The target is the bacterial type II secretion system protein GspG C-terminal domain-containing protein.

Target sequence: MKKFIIIFLIVLSFVSCSRKTKETYTKTVPNLPKKAKVLSDLVKLRTSLNSYKIQHNDSLPSSLSDFKLELYYKTDEYFVENGTVKSKHFPSL

Starting nanobody, numbered sequentially along the chain: QVQLVESGGGLVQAGGSLRLSCAASGFTGILDWMRWYRQAPGKEREWVAAIRVRDGEAYYADSVKGRFTISRDNAKNTVYLQMNSLKPEDTAVYYCNVIIRHPGKLDEVYWGQGTQVTVSA

In silico complex, binder last:
């Protein structure tokens, strides 16, 4: 009986902290321009591609969706050229 | 196999116009994007314009907005670049480029051999 009460209070404490962090993060993200969202996605994709190449003797993955990343845009916005990831809408980035 | 046939380059006076063409053939995937790049002597190759095949939406580099127009013929897999109000700074080799999508694979990128555009003062 006393052990269940202690566990319940700990769970409530973690839930409250998690919600505060999530709300603050959400308020800072939603107003990014499209170009900045693409650049954020490119950083994640380029990091994952570079790690994959190191682990697989410079081989490329079957697709970019294999990385299972949380991106602003779908992976069909992006492509691989010359060993790096580029955007179809913003090819100069 | 995949062929990109560029045409329409040449010599033109400043203020003049040229129309470039690029016909894509021999691919087995889905033609996703058709694009134009250029490379001036001593400079890096730079993006100029792009068109998304599925809906025809066009995109331009800031240096050519309002002067250049990209368009395509859906039936012929051909992209055009209408270049108006040409400047000596537009002198470059212009390259056609395509992005071809394949289900379950990485996209393929192909480049044309380029066509020379020379704009005299």
């Amino acid at each position: 009986m006393k052990k269940f009460i202690i566990i319940f209070l700990i769970v409530l404490s973690f839930v409250s902290c998690s919600r505060k962090t999530k709300e603050t993060y959400t308020k800072t993200v939603p107003n990014l321009p499209k170009k900045a969202k693409v650049l954020s996605d490119l950083v994640k994709l380029r990091t994952s591609l570079n790690s994959y190449k190191i682990q697989h003797n410079d081989s490329l993955p079957s697709s970019l969706s294999d990385f299972k990343l949380e991106l602003y845009y779908k992976t069909d916005e992006y492509f691989v050229e010359n060993g790096t990831v580029k955007s179809k809408h913003f090819p100069s980035l | 196999q995949v062929q990109l046939v560029e045409s329409g380059g040449g010599l033109v006076q400043a203020g003049g116009s040229l129309r470039l063409s690029c016909a894509a053939s021999g691919f087995t995937g889905i033609l996703d994007w058709m694009r134009w790049y250029r490379q001036a002597p001593g400079k890096e190759r730079e993006w100029v314009a792009a068109i998304r095949v599925r809906d025809g939406e066009a995109y331009y580099a800031d240096s050519v907005k309002g002067r250049f127009t990209i368009s395509r013929d859906n039936a012929k897999n051909t992209v055009y670049l209408q270049m108006n109000s040409l400047k000596p700074e537009d002198t470059a080799v212009y390259y056609c480029n395509v992005i071809i999508r394949h289900p379950g694979k990485l996209d393929e990128v192909y480049w044309g051999q380029g066509t020379q555009v020379t704009v005299s003062a």

Every structure and binding outcome described here is computed rather than measured.

The first variant changes the binder's lysine 105 to glutamate in CDR3, where the lysine only grazes the target's Ser62. It is predicted to bind about as well as the starting design, which remains the baseline. Glu105 brushes Ser62 and Ser63, and such light contact with uncharged residues probably explains why reversing the charge matters so little.

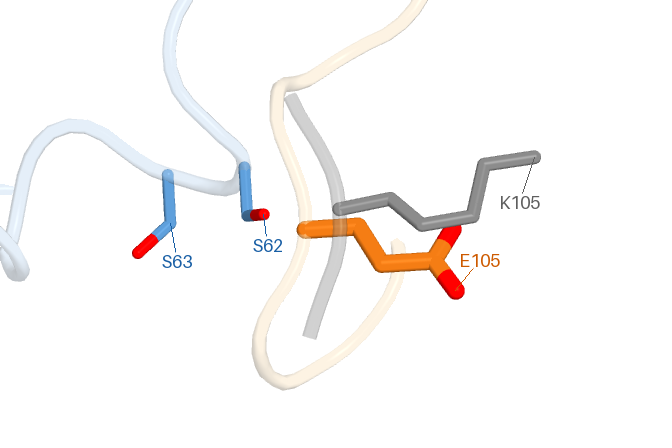
Lysine 105 to glutamate near target Ser62 and Ser63, with the old side chain gray, the new one orange and target residues blue. Only one of the repeated predictions is pictured each time, with dashes for its possible hydrogen bonds; the text counts only contacts that most of the models share.

In CDR1, aspartate 32 forms a salt bridge with the target's Lys88. Changing it to alanine seems to hurt predicted binding badly, and no reliable bound structure emerges. A methyl group cannot pair with lysine, so the likely cause is the loss of an anchoring polar contact.

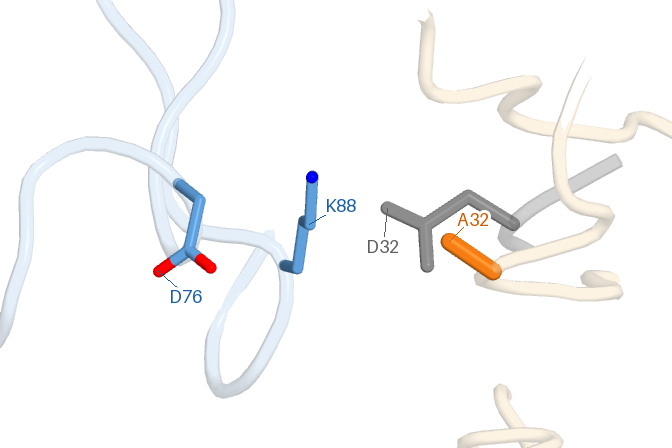
Aspartate 32 to alanine, with target Asp76 and Lys88.

The next variant changes isoleucine 99 to tyrosine and aspartate 107 to alanine. Both CDR3 residues lie against the target's Phe79 and Lys88, the aspartate forming a salt bridge with the lysine. The predicted interaction suffers greatly, and the binder finds no convincing placement. Added bulk, lost charge or both could be responsible.

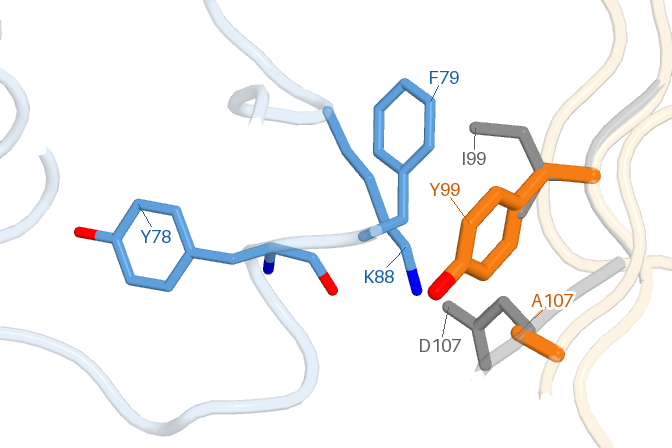
Isoleucine 99 to tyrosine and aspartate 107 to alanine, overlaid on the baseline pose with target Tyr78, Phe79 and Lys88.

Leucine 106, also in CDR3, nestles among the target's Leu60, Ser62, Ser63 and Val80, while its backbone hydrogen-bonds to that of Ser62. If it becomes lysine, engagement with the target will likely be severely impaired. The modelled complex turns uncertain, plausibly because a charged group is costly to bury beside leucine and valine.

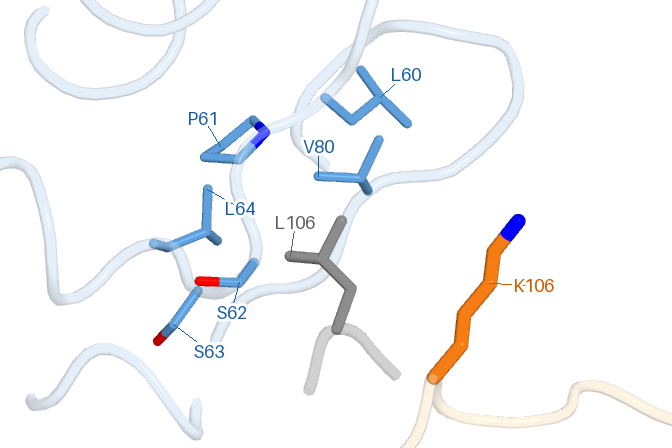
Leucine 106 to lysine, with target residues Leu60 through Leu64 and Val80.

Another variant changes leucine 106 to methionine at that same patch, along with arginine 101 to tryptophan in CDR3, where the arginine skims the target's Lys88. It is predicted to be a weaker binder. Met106 keeps the backbone hydrogen bond and rests on Pro61, Ser63, Leu64 and Val80, while Trp101 only grazes Asp76 and Lys88. Methionine may fit less snugly, or the large ring may be a burden that adds little contact.

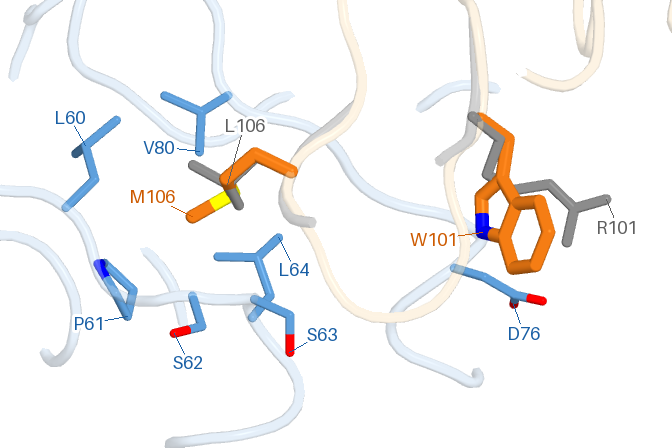
Leucine 106 to methionine and arginine 101 to tryptophan, with the old binder overlaid on the new pose near target Leu60 through Leu64, Asp76 and Val80.

Next, arginine 101 goes to serine and glutamate 57 to aspartate. The arginine has only its glancing contact with the target's Lys88, and the glutamate, in CDR2, has no lasting contact. The pair seems to help predicted binding, and both changes enter the baseline. Neither new residue touches the target consistently, and the binder's Leu106 loses its packing against Ser62, so the contacts do not explain the gain.

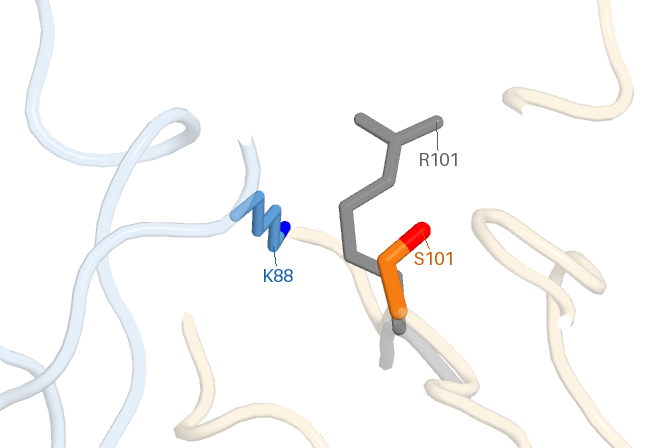
Arginine 101 to serine, with target Lys88.

Tyrosine 59 in CDR2 leans on the target's His89. With a change to leucine, the predicted interaction benefits, and this variant becomes the baseline. Leu59 still covers His89, whose hydrogen-bond partner on the binder switches from Arg52 to Asp57, and the binder's Val109 gains contact with the target's Glu81. The smaller nonpolar side chain may let its neighbors settle more favorably.

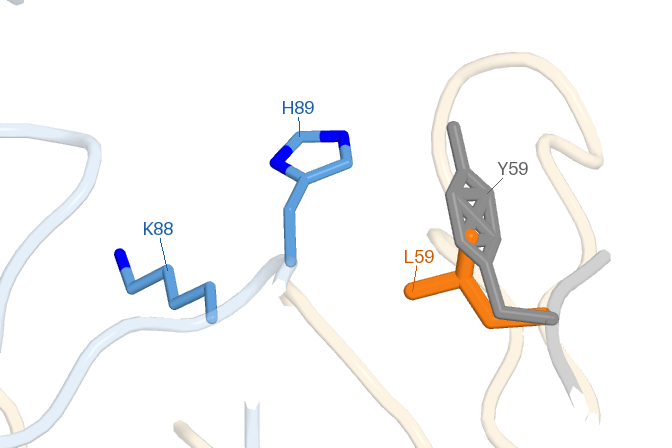
Tyrosine 59 to leucine, with target Lys88 and His89.

The following variant changes leucine 59 to isoleucine, over the target's His89, and asparagine 97 to arginine, where the CDR3 asparagine just reaches the target's Glu81. Engagement will likely be greatly impaired. Yet Ile59 touches both His89 and Pro91, Arg97 forms a salt bridge with Glu81, and the binder's Arg35 gains contacts with Pro91 and the Lys88 backbone. Only Val109's packing on Glu81 disappears. The contacts do not account for the drop, a reminder that added interactions need not improve a design.

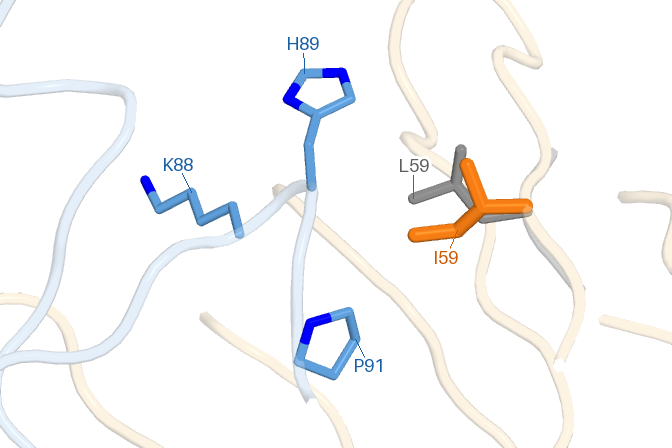
Leucine 59 to isoleucine, with target Lys88, His89 and Pro91.

In the baseline, arginine 35 of CDR1 forms a salt bridge with the target's Glu81. Changing it to tyrosine gives a far weaker predicted binder with no dependable bound structure. Tyrosine cannot replace the charge pairing, and in this background nothing appears to compensate.

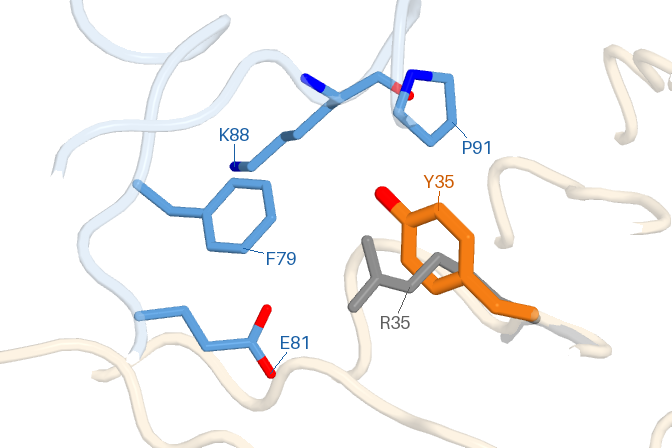
Arginine 35 to tyrosine, overlaid on the baseline pose with target Phe79, Glu81, Lys88 and Pro91.

Arginine 35 to tyrosine is now combined with valine 109 to phenylalanine, replacing a CDR3 side chain that sits against the target's Phe79 and Glu81. The combination seems to hurt predicted binding heavily, again leaving the complex unresolved. Since Tyr35 alone does the same, we learn only that the extra ring does not rescue it.

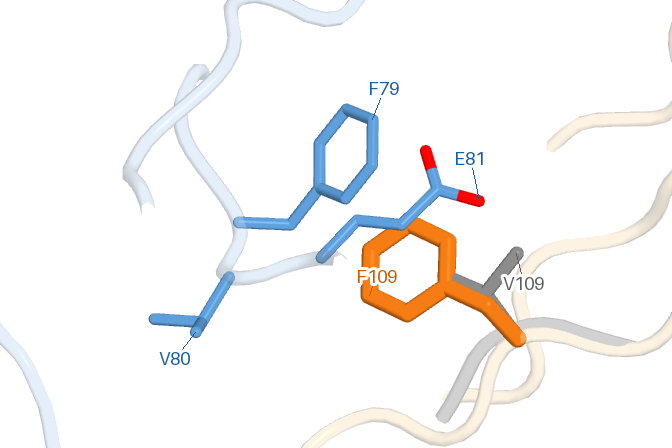
Valine 109 to phenylalanine, overlaid on the baseline pose with target Phe79, Val80 and Glu81.

The next variant returns leucine 59 to tyrosine, beside the target's His89, and changes lysine 105 to serine, at its faint contact with Ser62. The predicted interaction suffers greatly. Tyr59 and the binder's Arg52 hydrogen-bond to His89, while Asp57 loses that bond and Val109 leaves Glu81. Ser105 merely brushes Ser62 and Ser63. This undoes the rearrangement seen with leucine and fits a preference for it, though the serine may share the blame.

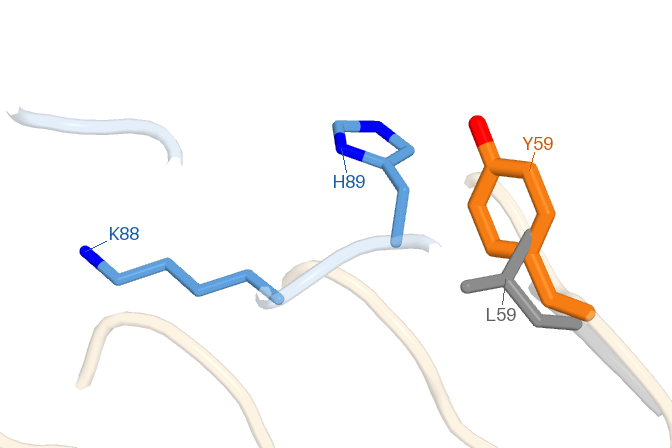
Leucine 59 to tyrosine, with target Lys88 and His89.

Aspartate 107 rests on the target's Phe79 and pairs with Lys88. If the binder takes on serine here, its engagement will likely be preserved, and the baseline stays as it is. Ser107 only skims Phe79, Val80 and Lys88, but the binder's Ser101 picks up a hydrogen bond to Lys88, perhaps compensating. This salt bridge therefore looks dispensable, which casts suspicion on Tyr99 in the earlier variant carrying Ala107.

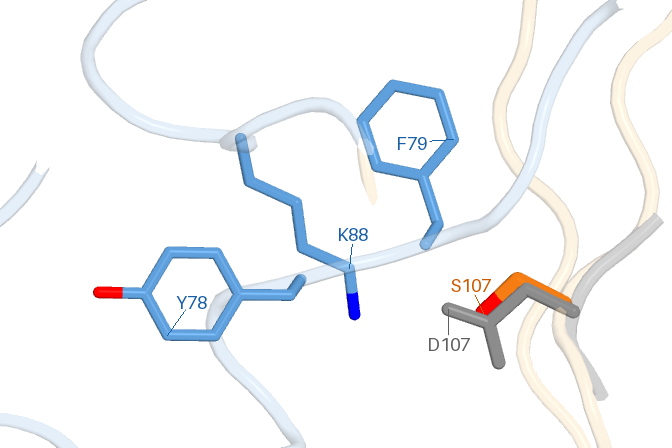
Aspartate 107 to serine, with target Tyr78, Phe79 and Lys88.

Isoleucine 99 touches both Phe79 and Lys88 of the target. Changing it alone to tryptophan yields a much weaker predicted binder that cannot be placed with confidence. The space between those residues probably suits a compact aliphatic side chain better than a broad, rigid double ring.

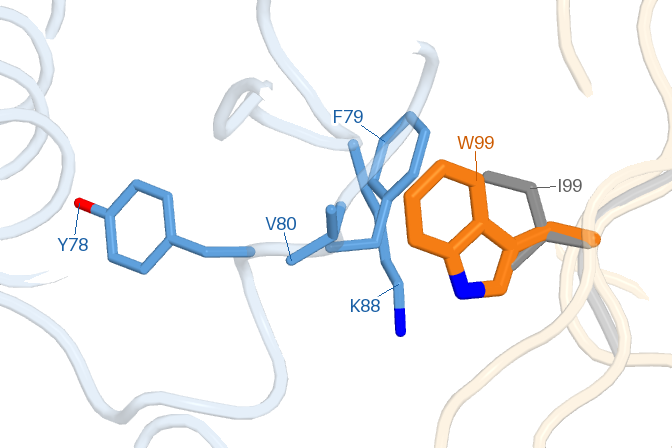
Isoleucine 99 to tryptophan, overlaid on the baseline pose with target Tyr78, Phe79, Val80 and Lys88.

Arginine 35 to tyrosine, which removes the salt bridge to the target's Glu81, is next paired with serine 101 to lysine, at a position with no steady contact. The pair seems to help predicted binding and is carried into the baseline. Tyr35 hydrogen-bonds to the backbone of the target's Lys88 and packs against Lys88 and Pro91, while Lys101 forms a salt bridge with Asp76. The binder's Leu106 also trades contact with Leu64 for Ser62.

Tyr35 without this lysine fares very poorly, so Lys101 makes the difference between those two variants. Its salt bridge may steady a pose in which the tyrosine can contribute, although the lysine is never tested as a single change.

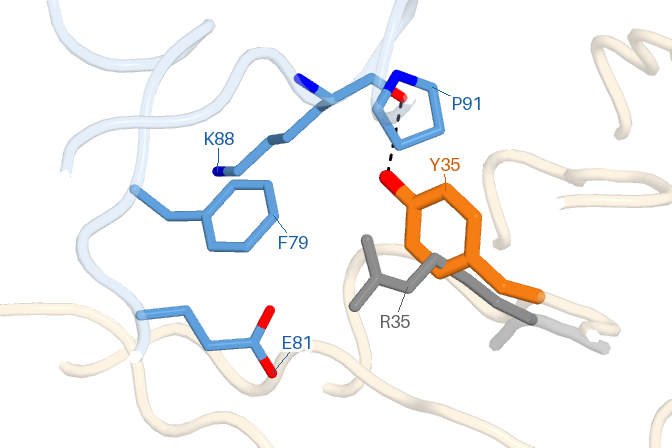
Arginine 35 to tyrosine, with target Phe79, Glu81, Lys88 and Pro91.

Aspartate 57 now makes only slight contact with the target's His89. When it changes to serine, the predicted interaction is essentially unaffected, and the baseline keeps aspartate. Ser57 has no persistent partner, suggesting that this position contributes little in the current design.

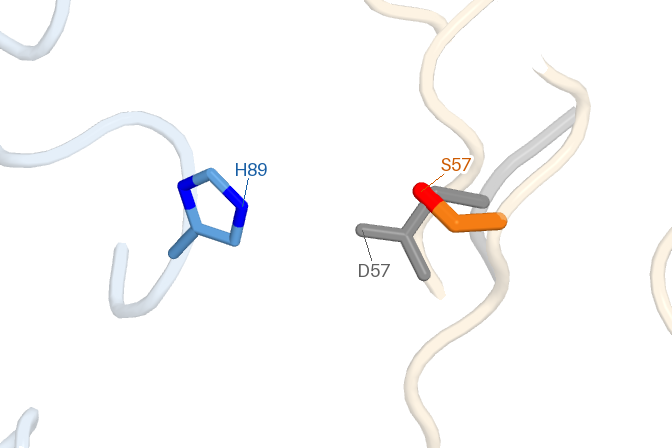
Aspartate 57 to serine, with target His89.

Another variant changes arginine 52 to tyrosine in CDR2, where the arginine grazes the target's His89, and isoleucine 99 to methionine, against Phe79 and Lys88. Engagement will likely be severely impaired, and no trustworthy complex results. Methionine may lack the branched shape that suits position 99, but the new ring at 52 could equally be at fault.

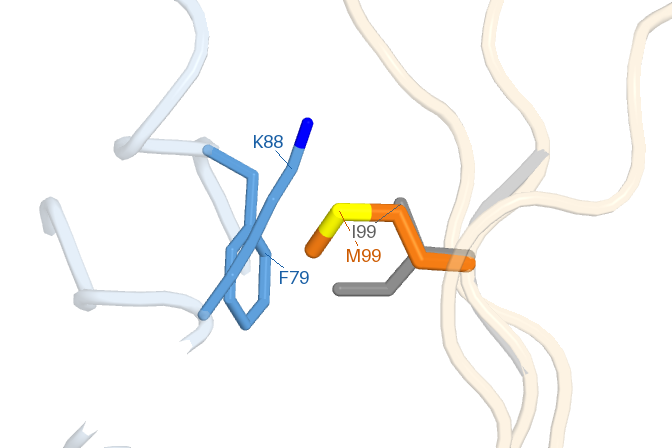
Isoleucine 99 to methionine, overlaid on the baseline pose with target Phe79 and Lys88.

Leucine 59 to threonine, at the target's His89, comes together with isoleucine 99 to tyrosine, at Phe79 and Lys88. This variant is predicted to be a weaker binder, and its pose shifts. Thr59 hydrogen-bonds to the His89 backbone and touches His89 and Phe90, while Tyr99 keeps Lys88 but loses Phe79. The binder's Trp47 reaches Phe90, and its Arg52 and Asp57 form salt bridges with the target's Glu77 and Lys34, respectively. However, Leu106 loses Leu60 and Ser62, including the backbone hydrogen bond. The new contacts apparently cannot repay that loosened CDR3 grip.

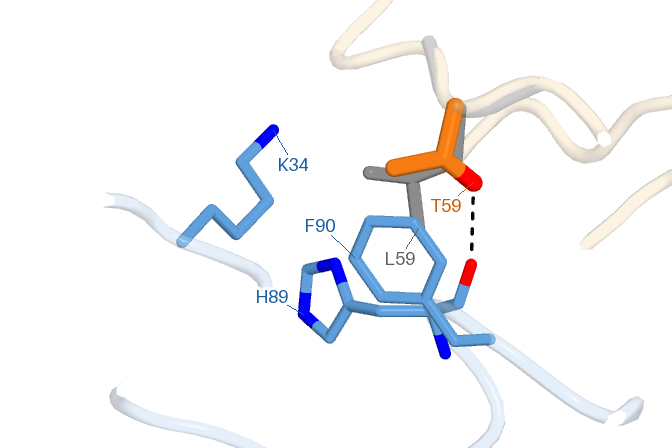
Leucine 59 to threonine, with the old binder overlaid on the new pose near target Lys34, His89 and Phe90.

The next changes are aspartate 32 to asparagine and tyrosine 35 to arginine. The aspartate pairs with the target's Lys88 but lies near the like-charged Asp76, and the tyrosine contacts Lys88 and Pro91. Together the changes seem to hurt predicted binding. Asn32 holds Lys88 by a hydrogen bond, and Arg35 regains its salt bridge with Glu81. Any relief from repulsion appears outweighed by losing the charge pair at 32, the tyrosine's contacts, or both.

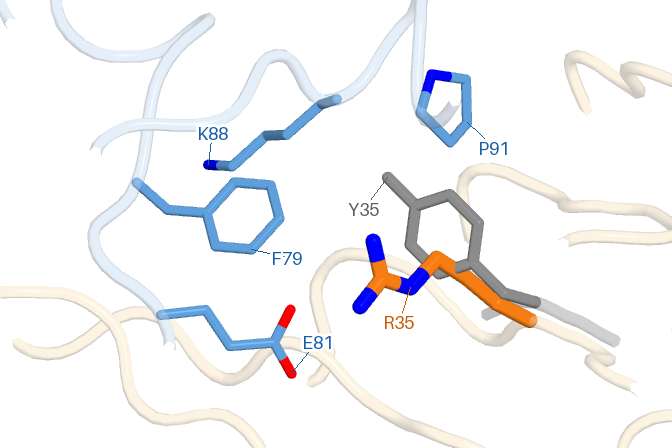
Tyrosine 35 to arginine, with target Phe79, Glu81, Lys88 and Pro91.

Tyrosine 35 to methionine replaces the ring that lies on the target's Lys88 and Pro91 and the hydroxyl that can bond to the Lys88 backbone. The predicted interaction suffers greatly, with no credible bound structure. Methionine offers neither a flat face nor a comparable polar tip, so nonpolar bulk alone seems insufficient.

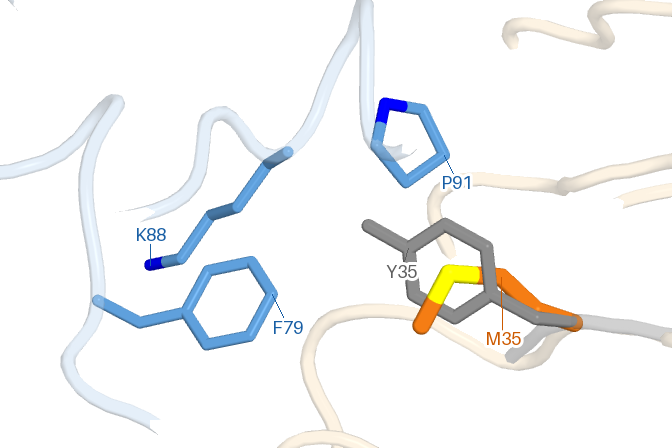
Tyrosine 35 to methionine, overlaid on the baseline pose with target Phe79, Lys88 and Pro91.

The best design overall is the standing baseline, which differs from the start by Tyr35, Asp57, Leu59 and Lys101. It is predicted to bind far better than the starting nanobody, and its interface is modelled with confidence.

Final sequence: QVQLVESGGGLVQAGGSLRLSCAASGFTGILDWMYWYRQAPGKEREWVAAIRVRDGDALYADSVKGRFTISRDNAKNTVYLQMNSLKPEDTAVYYCNVIIKHPGKLDEVYWGQGTQVTVSA

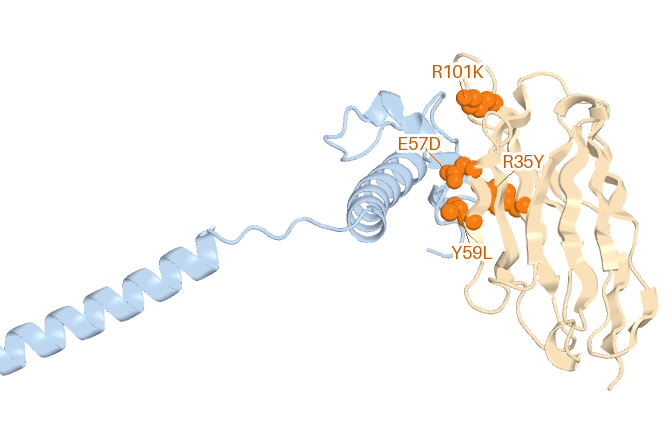
The whole final complex, with the target pale blue, the binder pale orange and side chains that differ from the start as orange spheres.

The predictions favor a binder that surrounds the target's Lys88, with aspartate at 32 pairing with its charge and compact isoleucine at 99 packing against it and Phe79. They favor tyrosine at 35, against Lys88 and Pro91, when lysine at 101 is present to pair with the target's Asp76; with serine at 101, arginine does far better at 35. Leucine is preferred at 59, over His89, and at 106, where it covers the Leu60 and Val80 patch and makes a backbone hydrogen bond to Ser62. The binder's Trp33, Trp47 and Trp111 also contact the target but are never varied, and Val109 remains against Phe79 and Glu81. There is some freedom elsewhere, since serine at 57 or 107 and glutamate at 105 are each tolerated.

The predictions argue against alanine at 32, methionine at 35, large aromatic rings at 99 and a positive charge at 106. They also caution against trusting a new salt bridge for its own sake, especially when it comes with a weaker CDR3 hold on the target.